User: The target is a bacterial regulatory protein of the ArsR family, from Cyanophyceae.

Target sequence: MRVLDHTVNASSATAPAPSLTEAGARALLKALADPLRLQVLEALGDGERCVCDLGGDLGLAQSKLSFHLKVMREAGLLAARDQGRWTYYRLQPEAIGALQQWLDRLVVHSQRPAPACPD

Starting minibinder: SMLAEMLEFLRENGAPEEIVERMRQKAEAAGGRKSDEDIIIEMYREAEDDDDDELARLFEEMYEELQQ

Structure prediction before any mutation:
Amino acid sequence: MRVLDHTVNASSATAPAPSLTEAGARALLKALADPLRLQVLEALGDGERCVCDLGGDLGLAQSKLSFHLKVMREAGLLAARDQGRWTYYRLQPEAIGALQQWLDRLVVHSQRPAPACPD
Amino acid sequence: SMLAEMLEFLRENGAPEEIVERMRQKAEAAGGRKSDEDIIIEMYREAEDDDDDELARLFEEMYEELQQ
Repeated sequence: MRVLDHTVNASSATAPAPSLTEAGARALLKALADPLRLQVLEALGDGERCVCDLGGDLGLAQSKLSFHLKVMREAGLLAARDQGRWTYYRLQPEAIGALQQWLDRLVVHSQRPAPACPD
Repeated sequence: SMLAEMLEFLRENGAPEEIVERMRQKAEAAGGRKSDEDIIIEMYREAEDDDDDELARLFEEMYEELQQ
């Protein structure tokens, strides 16, 4: 996935997902910060969908949906497969997991008290 | 070609010549290995990185026109 330090193709593989860089986390956050892309994300939460069904469910023209799907796929949030003339999309749980881990690293030491200010 | 039409779209919509030239250079560097859609998405992401919402929307519009 382009926003990660390494490519991970299977979530059940023995290797953990690569850690996000700050730039990688920013790219994922920018991809999610669009209302239509959030709706796509939620719609795919129930499983893989073909692009036609997504468009119908979301009330979007296919050209507009296609743009947002490409943005999300390039960010690593989606995987696509073609079967015949149809394209199917599913969430990439590795990208979501990587963002969760990046945020968790912030929390681990966030409650440490500050040292006293120097005089 | 579609490149010429995309560059004219940018000019007609007031994009700075720097942006027009950047798109031309990306297309030439790709040498046909990237689709027009891929190049548009790259330009879109660069506009987002610059926090240029107007330019980002222009590339979104360009992508949608290409799909019709």

Nothing here is measured in a lab: the structures are predicted, and each effect is judged from the modelled interface.

What does E48Q/D49M/Y63R do to the binder?

Expert: It is expected to reduce affinity sharply, so the starting design stays. Originally, the binder's E48 and D49 form salt bridges with the target's R37 and R26, while its Y63 lies against the target's S66, F67 and K70. The candidate cannot be placed reliably. Removing two acids and adding an arginine probably suits this positively charged surface poorly.

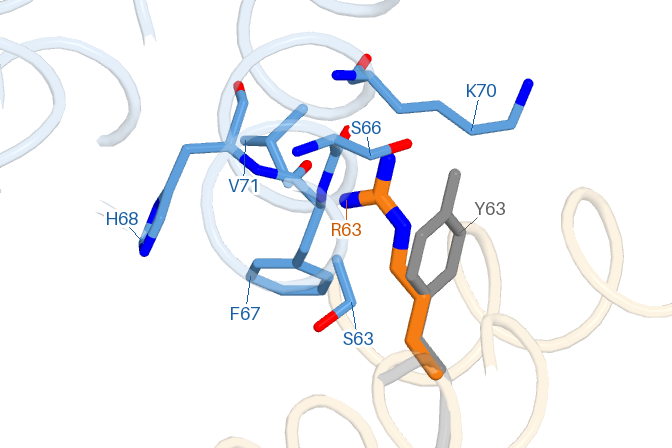
Y63R is overlaid on the earlier pose near target S66, F67 and K70, with the old side chain gray, the new one orange and target residues blue. In every panel, a dashed line is a polar contact in that particular model; a bond that most other predictions lack is treated as absent in the text.

User: What about R45I/D49E/E60Q?

Expert: This candidate is expected to enhance affinity and becomes the best design so far. In the binder's third helix, I45 rests against the target's E74, replacing the arginine's hydrogen bond to that residue's backbone. Binder position 49 trades its salt bridge with target R26 for a backbone hydrogen bond. In the fourth helix, Q60 keeps contact with target F67 but gives up the bridge to target K64. Those two bridges appear dispensable, though no single mutation can take the credit.

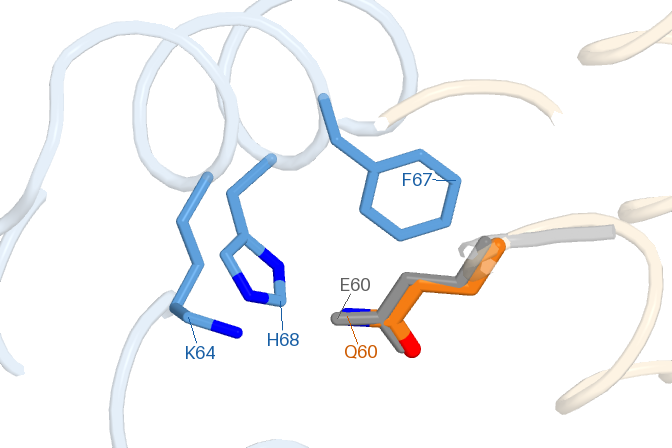
E60Q is shown beside target K64, F67 and H68.

User: And Y63F on top of that?

Expert: Y63F is expected to enhance affinity, and it is carried forward. This fourth-helix ring loses its hydrogen bond to target S66 but still sits against target S66, F67 and K70, and the binder's I41 gains contact with target V71. The site seems to value the nonpolar ring more than the hydroxyl, which may be costly to bury.

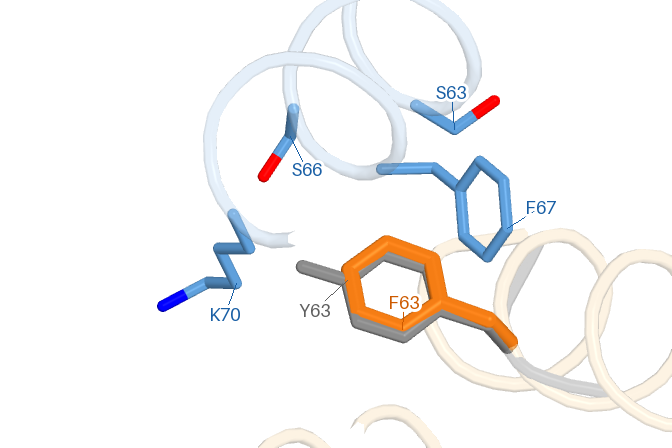
Y63F appears with target S66, F67 and K70.

User: How does E37D/E48D/E49D/D51M fare?

Expert: It is expected to reduce affinity and is dropped. In the best design so far, binder positions 37, 48 and 49 only graze the target, while the loop residue D51 bridges to both target R26 and K30. M51 loses those bridges, the binder's new D48 and D49 pick up one each, and its D37 stays marginal. Two relocated bridges may be a poor substitute for one well-placed aspartate.

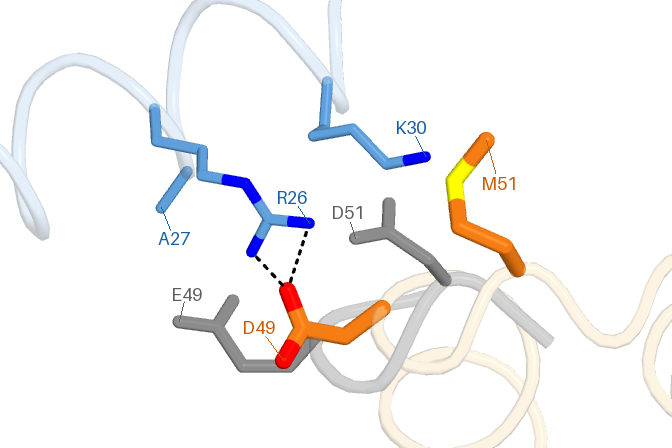
E49D and D51M are drawn with target R26, A27 and K30.

User: What happens with Y44H/E48Q/Q67Y?

Expert: A large reduction in affinity is expected, so none is kept. The binder's Y44, in the third helix, covers target F67 and V71, whereas histidine reaches only F67. Binder position 67 loosens its contact with target S63, and Q48 gains a backbone hydrogen bond to target K30. The lost packing plausibly outweighs that bond.

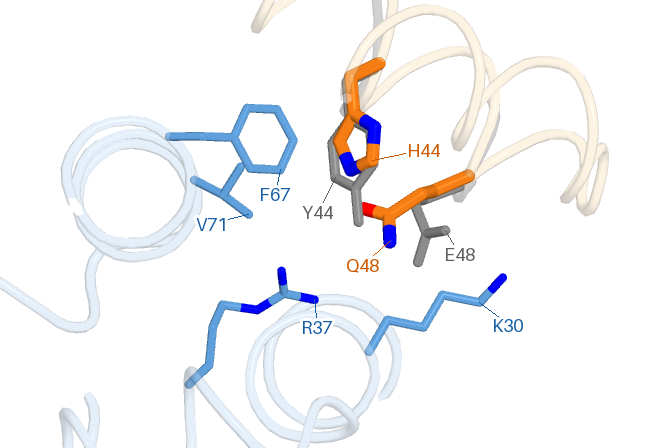
Y44H and E48Q are shown among target K30, R37, F67 and V71.

User: And I45A/E49D/Q60E/F63Y?

Expert: This set is expected to reduce affinity greatly and is discarded. It returns three binder positions to their starting residues and trims I45, which lay against target E74, to a methyl group. No dependable binding arrangement emerges, so the new contacts are unknown, but undoing the favorable Y63F probably contributes.

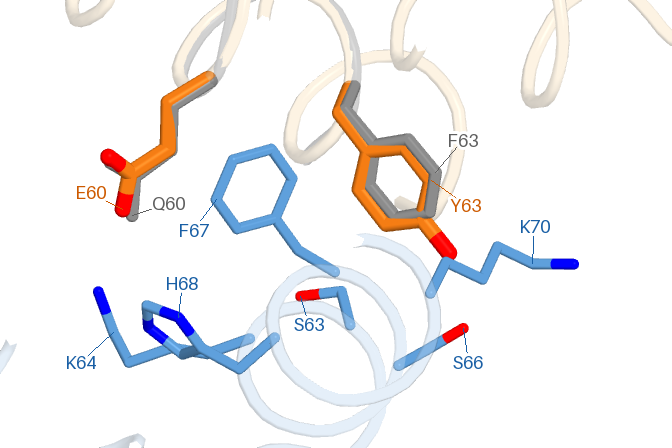
F63Y and Q60E are overlaid on the earlier pose near target K64, S66, F67 and K70.

User: What does I41A/Y44K/E49Y/F63L do?

Expert: Predicted affinity falls steeply, and the best design so far stands. The binder's I41, Y44 and F63 all surround target F67, while its E49 is peripheral. The candidate has no trustworthy placement. Shrinking two nonpolar side chains and making a third charged likely dismantles that cluster.

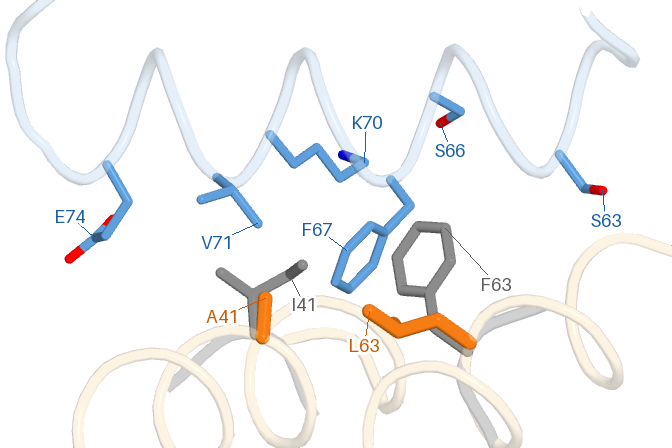
I41A and F63L appear with target F67, K70, V71 and E74.

User: How about I41V/F63V/E64L/Q67Y?

Expert: It is expected to reduce affinity severely and is not adopted. Beforehand, the binder's I41 spans target F67, K70, V71 and E74, and its E64 forms a salt bridge with target K64. How the candidate would sit is uncertain, but the valines offer less packing surface and leucine cannot pair with a charge.

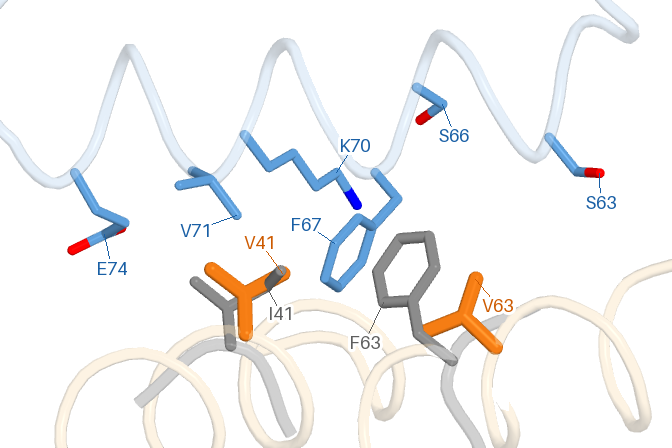
I41V and F63V are drawn near target S66, F67, K70 and V71.

User: What comes of Q25R/D36W/E48M/D52N?

Expert: These mutations are expected to enhance affinity, and all four join the best design so far. Where the binder's E48 only brushed target K30, M48 makes a backbone hydrogen bond to it, and the binder's E37 settles against target K70. Binder positions 25, 36 and 52 have no consistent target contact before or after. A backbone bond does not require methionine, so the contacts explain this only partly; a subtle change in the binder's shape or charge may be involved.

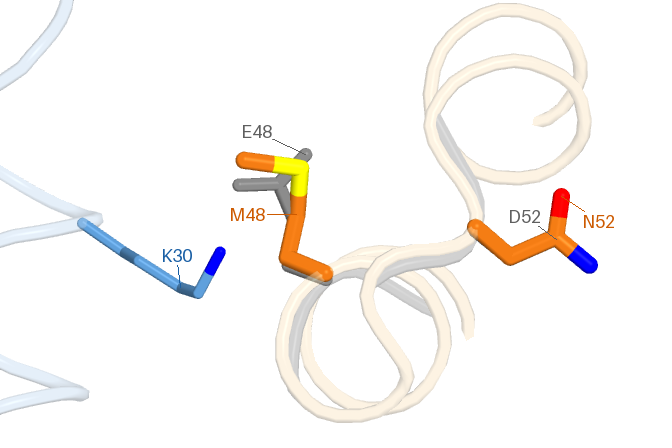
E48M and D52N are shown with target K30.

User: And D50E alone?

Expert: Affinity is expected to stay about the same, so D50 remains. Neither acid engages the target steadily from this spot at the end of the binder's third helix, which may be why the extra length hardly matters.

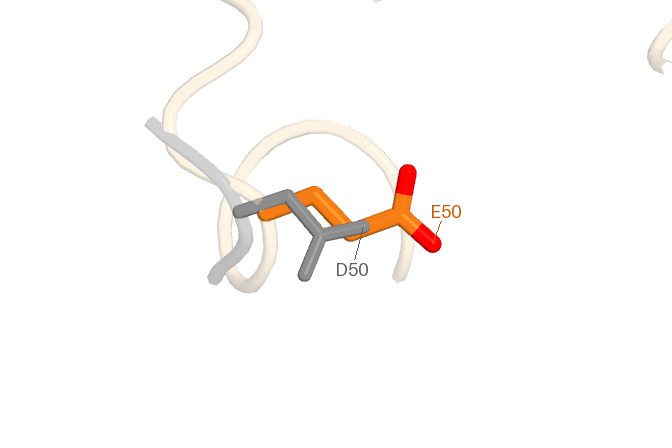
D50E is shown with no target residue near enough to draw.

User: What about I41V/E61R/E65A?

Expert: This candidate is expected to reduce affinity and is set aside. The binder's V41 still touches target F67, K70 and V71 but, one carbon shorter, misses E74. Binder positions 61 and 65 stay off the interface, and a new salt bridge from binder D38 to target K70 does not make up the difference. Thinner packing is a plausible cause, though the charge changes could also matter.

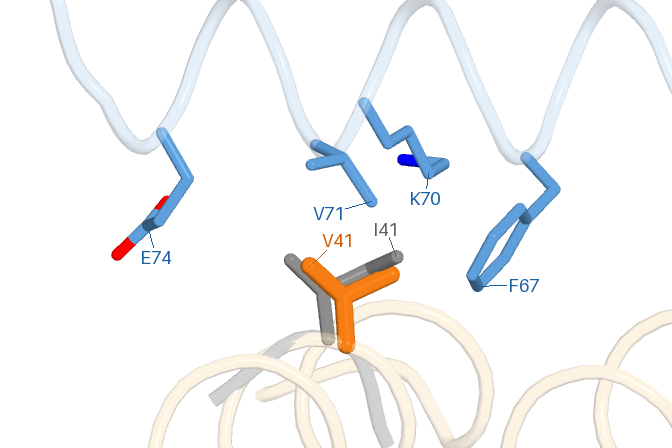
I41V appears beside target F67, K70, V71 and E74.

User: How does I41L/E49D/Q60V compare?

Expert: It is expected to reduce affinity by a wide margin, so nothing carries forward. The binder's I41 and Q60 both lean on target F67, and its E49 makes a backbone hydrogen bond to target R26. With no credible docking for the candidate, the cause is unclear, but leucine and valine branch differently from the residues they replace and may fit poorly.

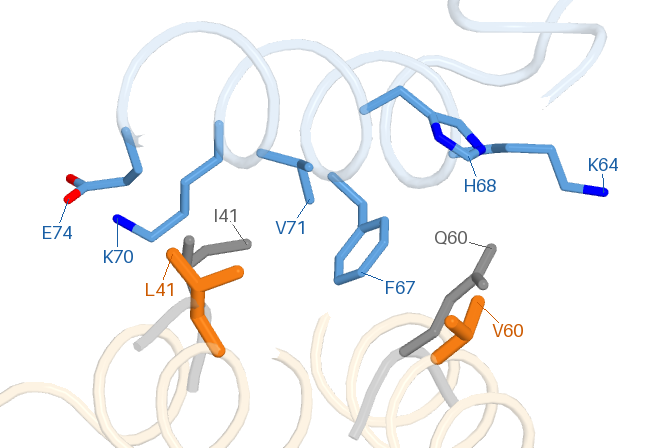
I41L and Q60V are drawn with target K64, F67, K70 and V71.

User: What is the effect of D51T?

Expert: D51T is expected to reduce affinity, so the aspartate stays. Its salt bridges to target R26 and K30 give way to a hydrogen bond with K30, although binder D38 gains a bridge to target K70. As a lone mutation, it suggests that this loop position benefits from a negative charge facing the two basic residues.

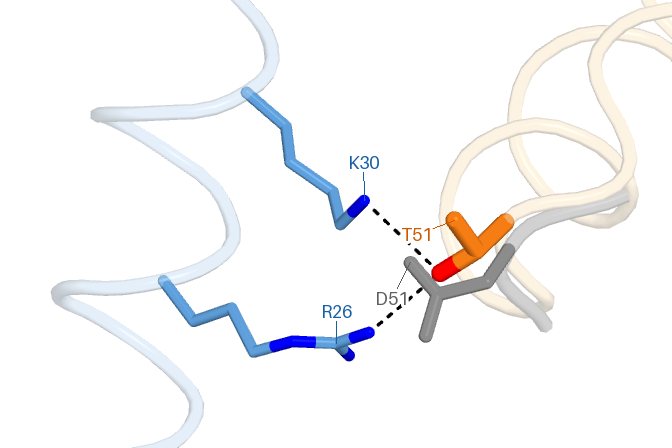
D51T is shown with target R26 and K30.

User: And F63M?

Expert: That mutation alone is expected to reduce affinity drastically, and F63 is retained. The phenyl ring nestles against target S66, F67 and K70, whereas the methionine version finds no convincing position on the target. Being hydrophobic is apparently not enough here; a flat, rigid ring seems to matter.

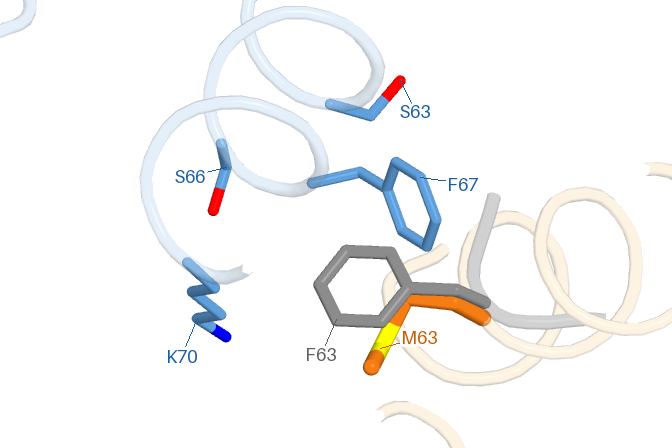
F63M appears near target S66, F67 and K70.

User: What happens with I41T/F63L/E64R?

Expert: Affinity is expected to be much reduced, leaving the best design so far unchanged. The complex is too uncertain to read new contacts from. Threonine brings polarity to the packing around target F67, leucine removes the ring beside it, and arginine puts a positive charge where the binder paired with target K64. Any of these could contribute.

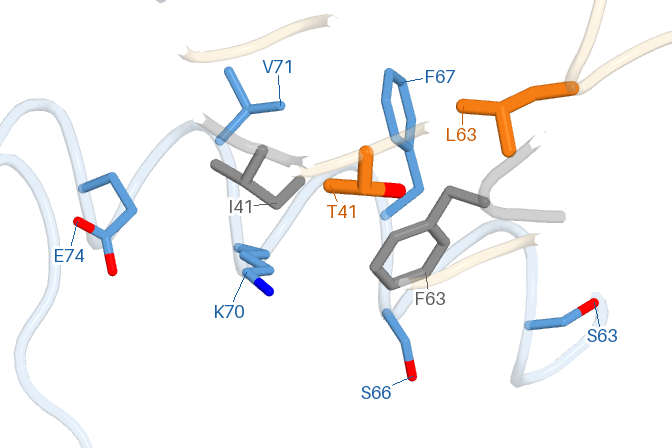
I41T and F63L are drawn among target S66, F67, K70 and V71.

User: How does Y44W do?

Expert: It is expected to reduce affinity strongly, so tyrosine stays. Tryptophan still touches target F67 and V71, and binder D38 gains a bridge to target K70. However, the binder's I41 loses target V71 and its I45 loses target E74. The bulkier ring may nudge the third helix away from its close fit.

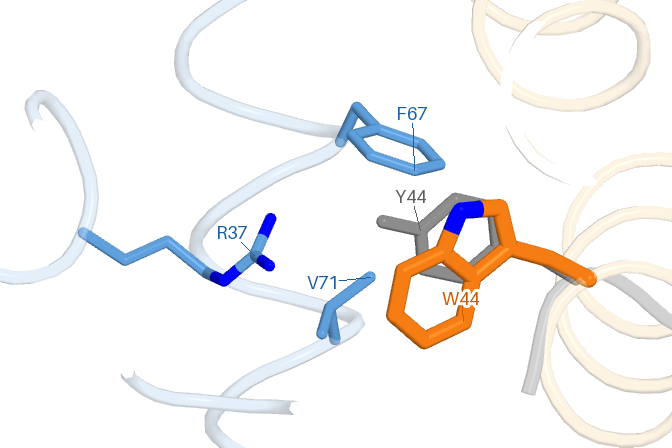
Y44W is shown beside target R37, F67 and V71.

User: What about E18A/I41V/M48L/N52D?

Expert: A large reduction in affinity is predicted, and the candidate is dropped. The binder's V41 again falls short of target E74, L48 keeps the backbone hydrogen bond to target K30, and binder positions 18 and 52 make no lasting contact. So small a change in contacts does not explain the size of the loss.

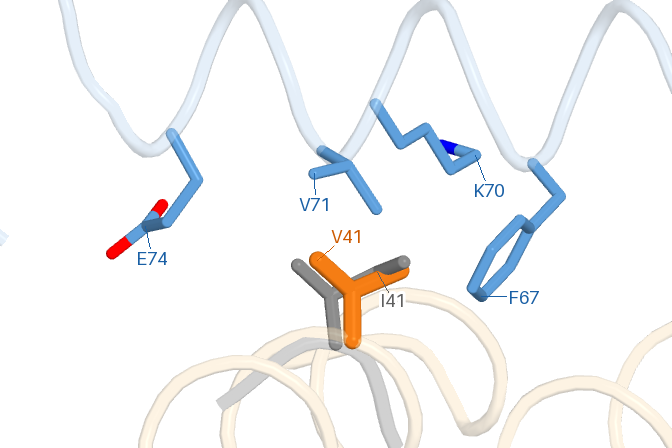
I41V is drawn with target F67, K70, V71 and E74.

User: And I41V/F63V/E64D?

Expert: This candidate is expected to reduce affinity heavily and is not kept. All three binder side chains shrink: V41 loses target E74, V63 retains only target F67, and D64 loses the salt bridge and scarcely reaches target K64. New polar links, from binder E37 to target S66 and binder D38 to target K70, apparently cannot replace what is lost.

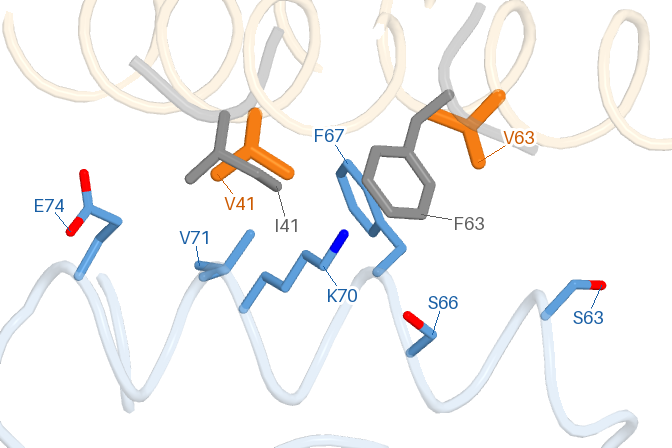
I41V and F63V appear with target S66, F67, K70 and E74.

User: Which design is best overall, and what does this target want from a binder?

Expert: The best carries Q25R/D36W/R45I/E48M/D49E/D52N/E60Q/Y63F, which together are expected to enhance affinity greatly over the start, with a confidently predicted interface.

Final sequence: SMLAEMLEFLRENGAPEEIVERMRRKAEAAGGRKSWEDIIIEMYIEAMEDDNDELARLFQEMFEELQQ

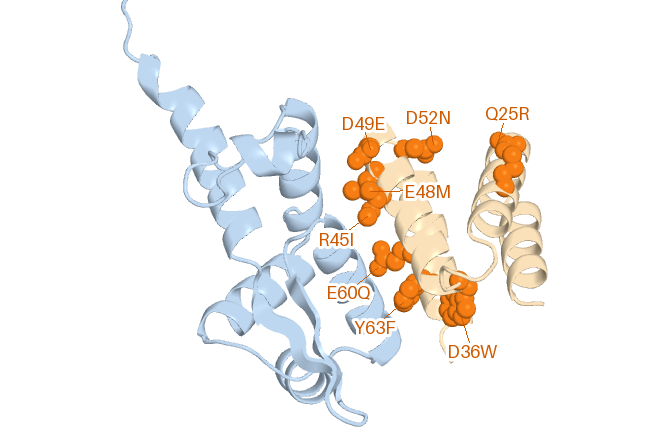
The whole final complex shows the target in pale blue and the binder in pale orange, with side chains that differ from the start as orange spheres.

The predictions favor a closely fitted, largely nonpolar patch around the target's F67, K70 and V71. Single mutations give the clearest evidence: binder position 63 prefers phenylalanine to tyrosine and especially to methionine, and position 44 prefers tyrosine to tryptophan. Isoleucine looks best at binder position 41, although every replacement came with other mutations. The binder's I45 and Q60 border this patch.

Around it, the predictions favor acids at particular places: binder D51 facing target R26 and K30 and, less certainly, binder E64 reaching target K64. The binder's M48 and E49 add backbone hydrogen bonds, but their side-chain needs are not isolated.

The predictions disfavor shrinking or enlarging the central side chains, removing the ring at binder position 63 and neutralizing binder D51. Extra salt bridges are no guarantee, since several candidates gain one and still lose predicted affinity.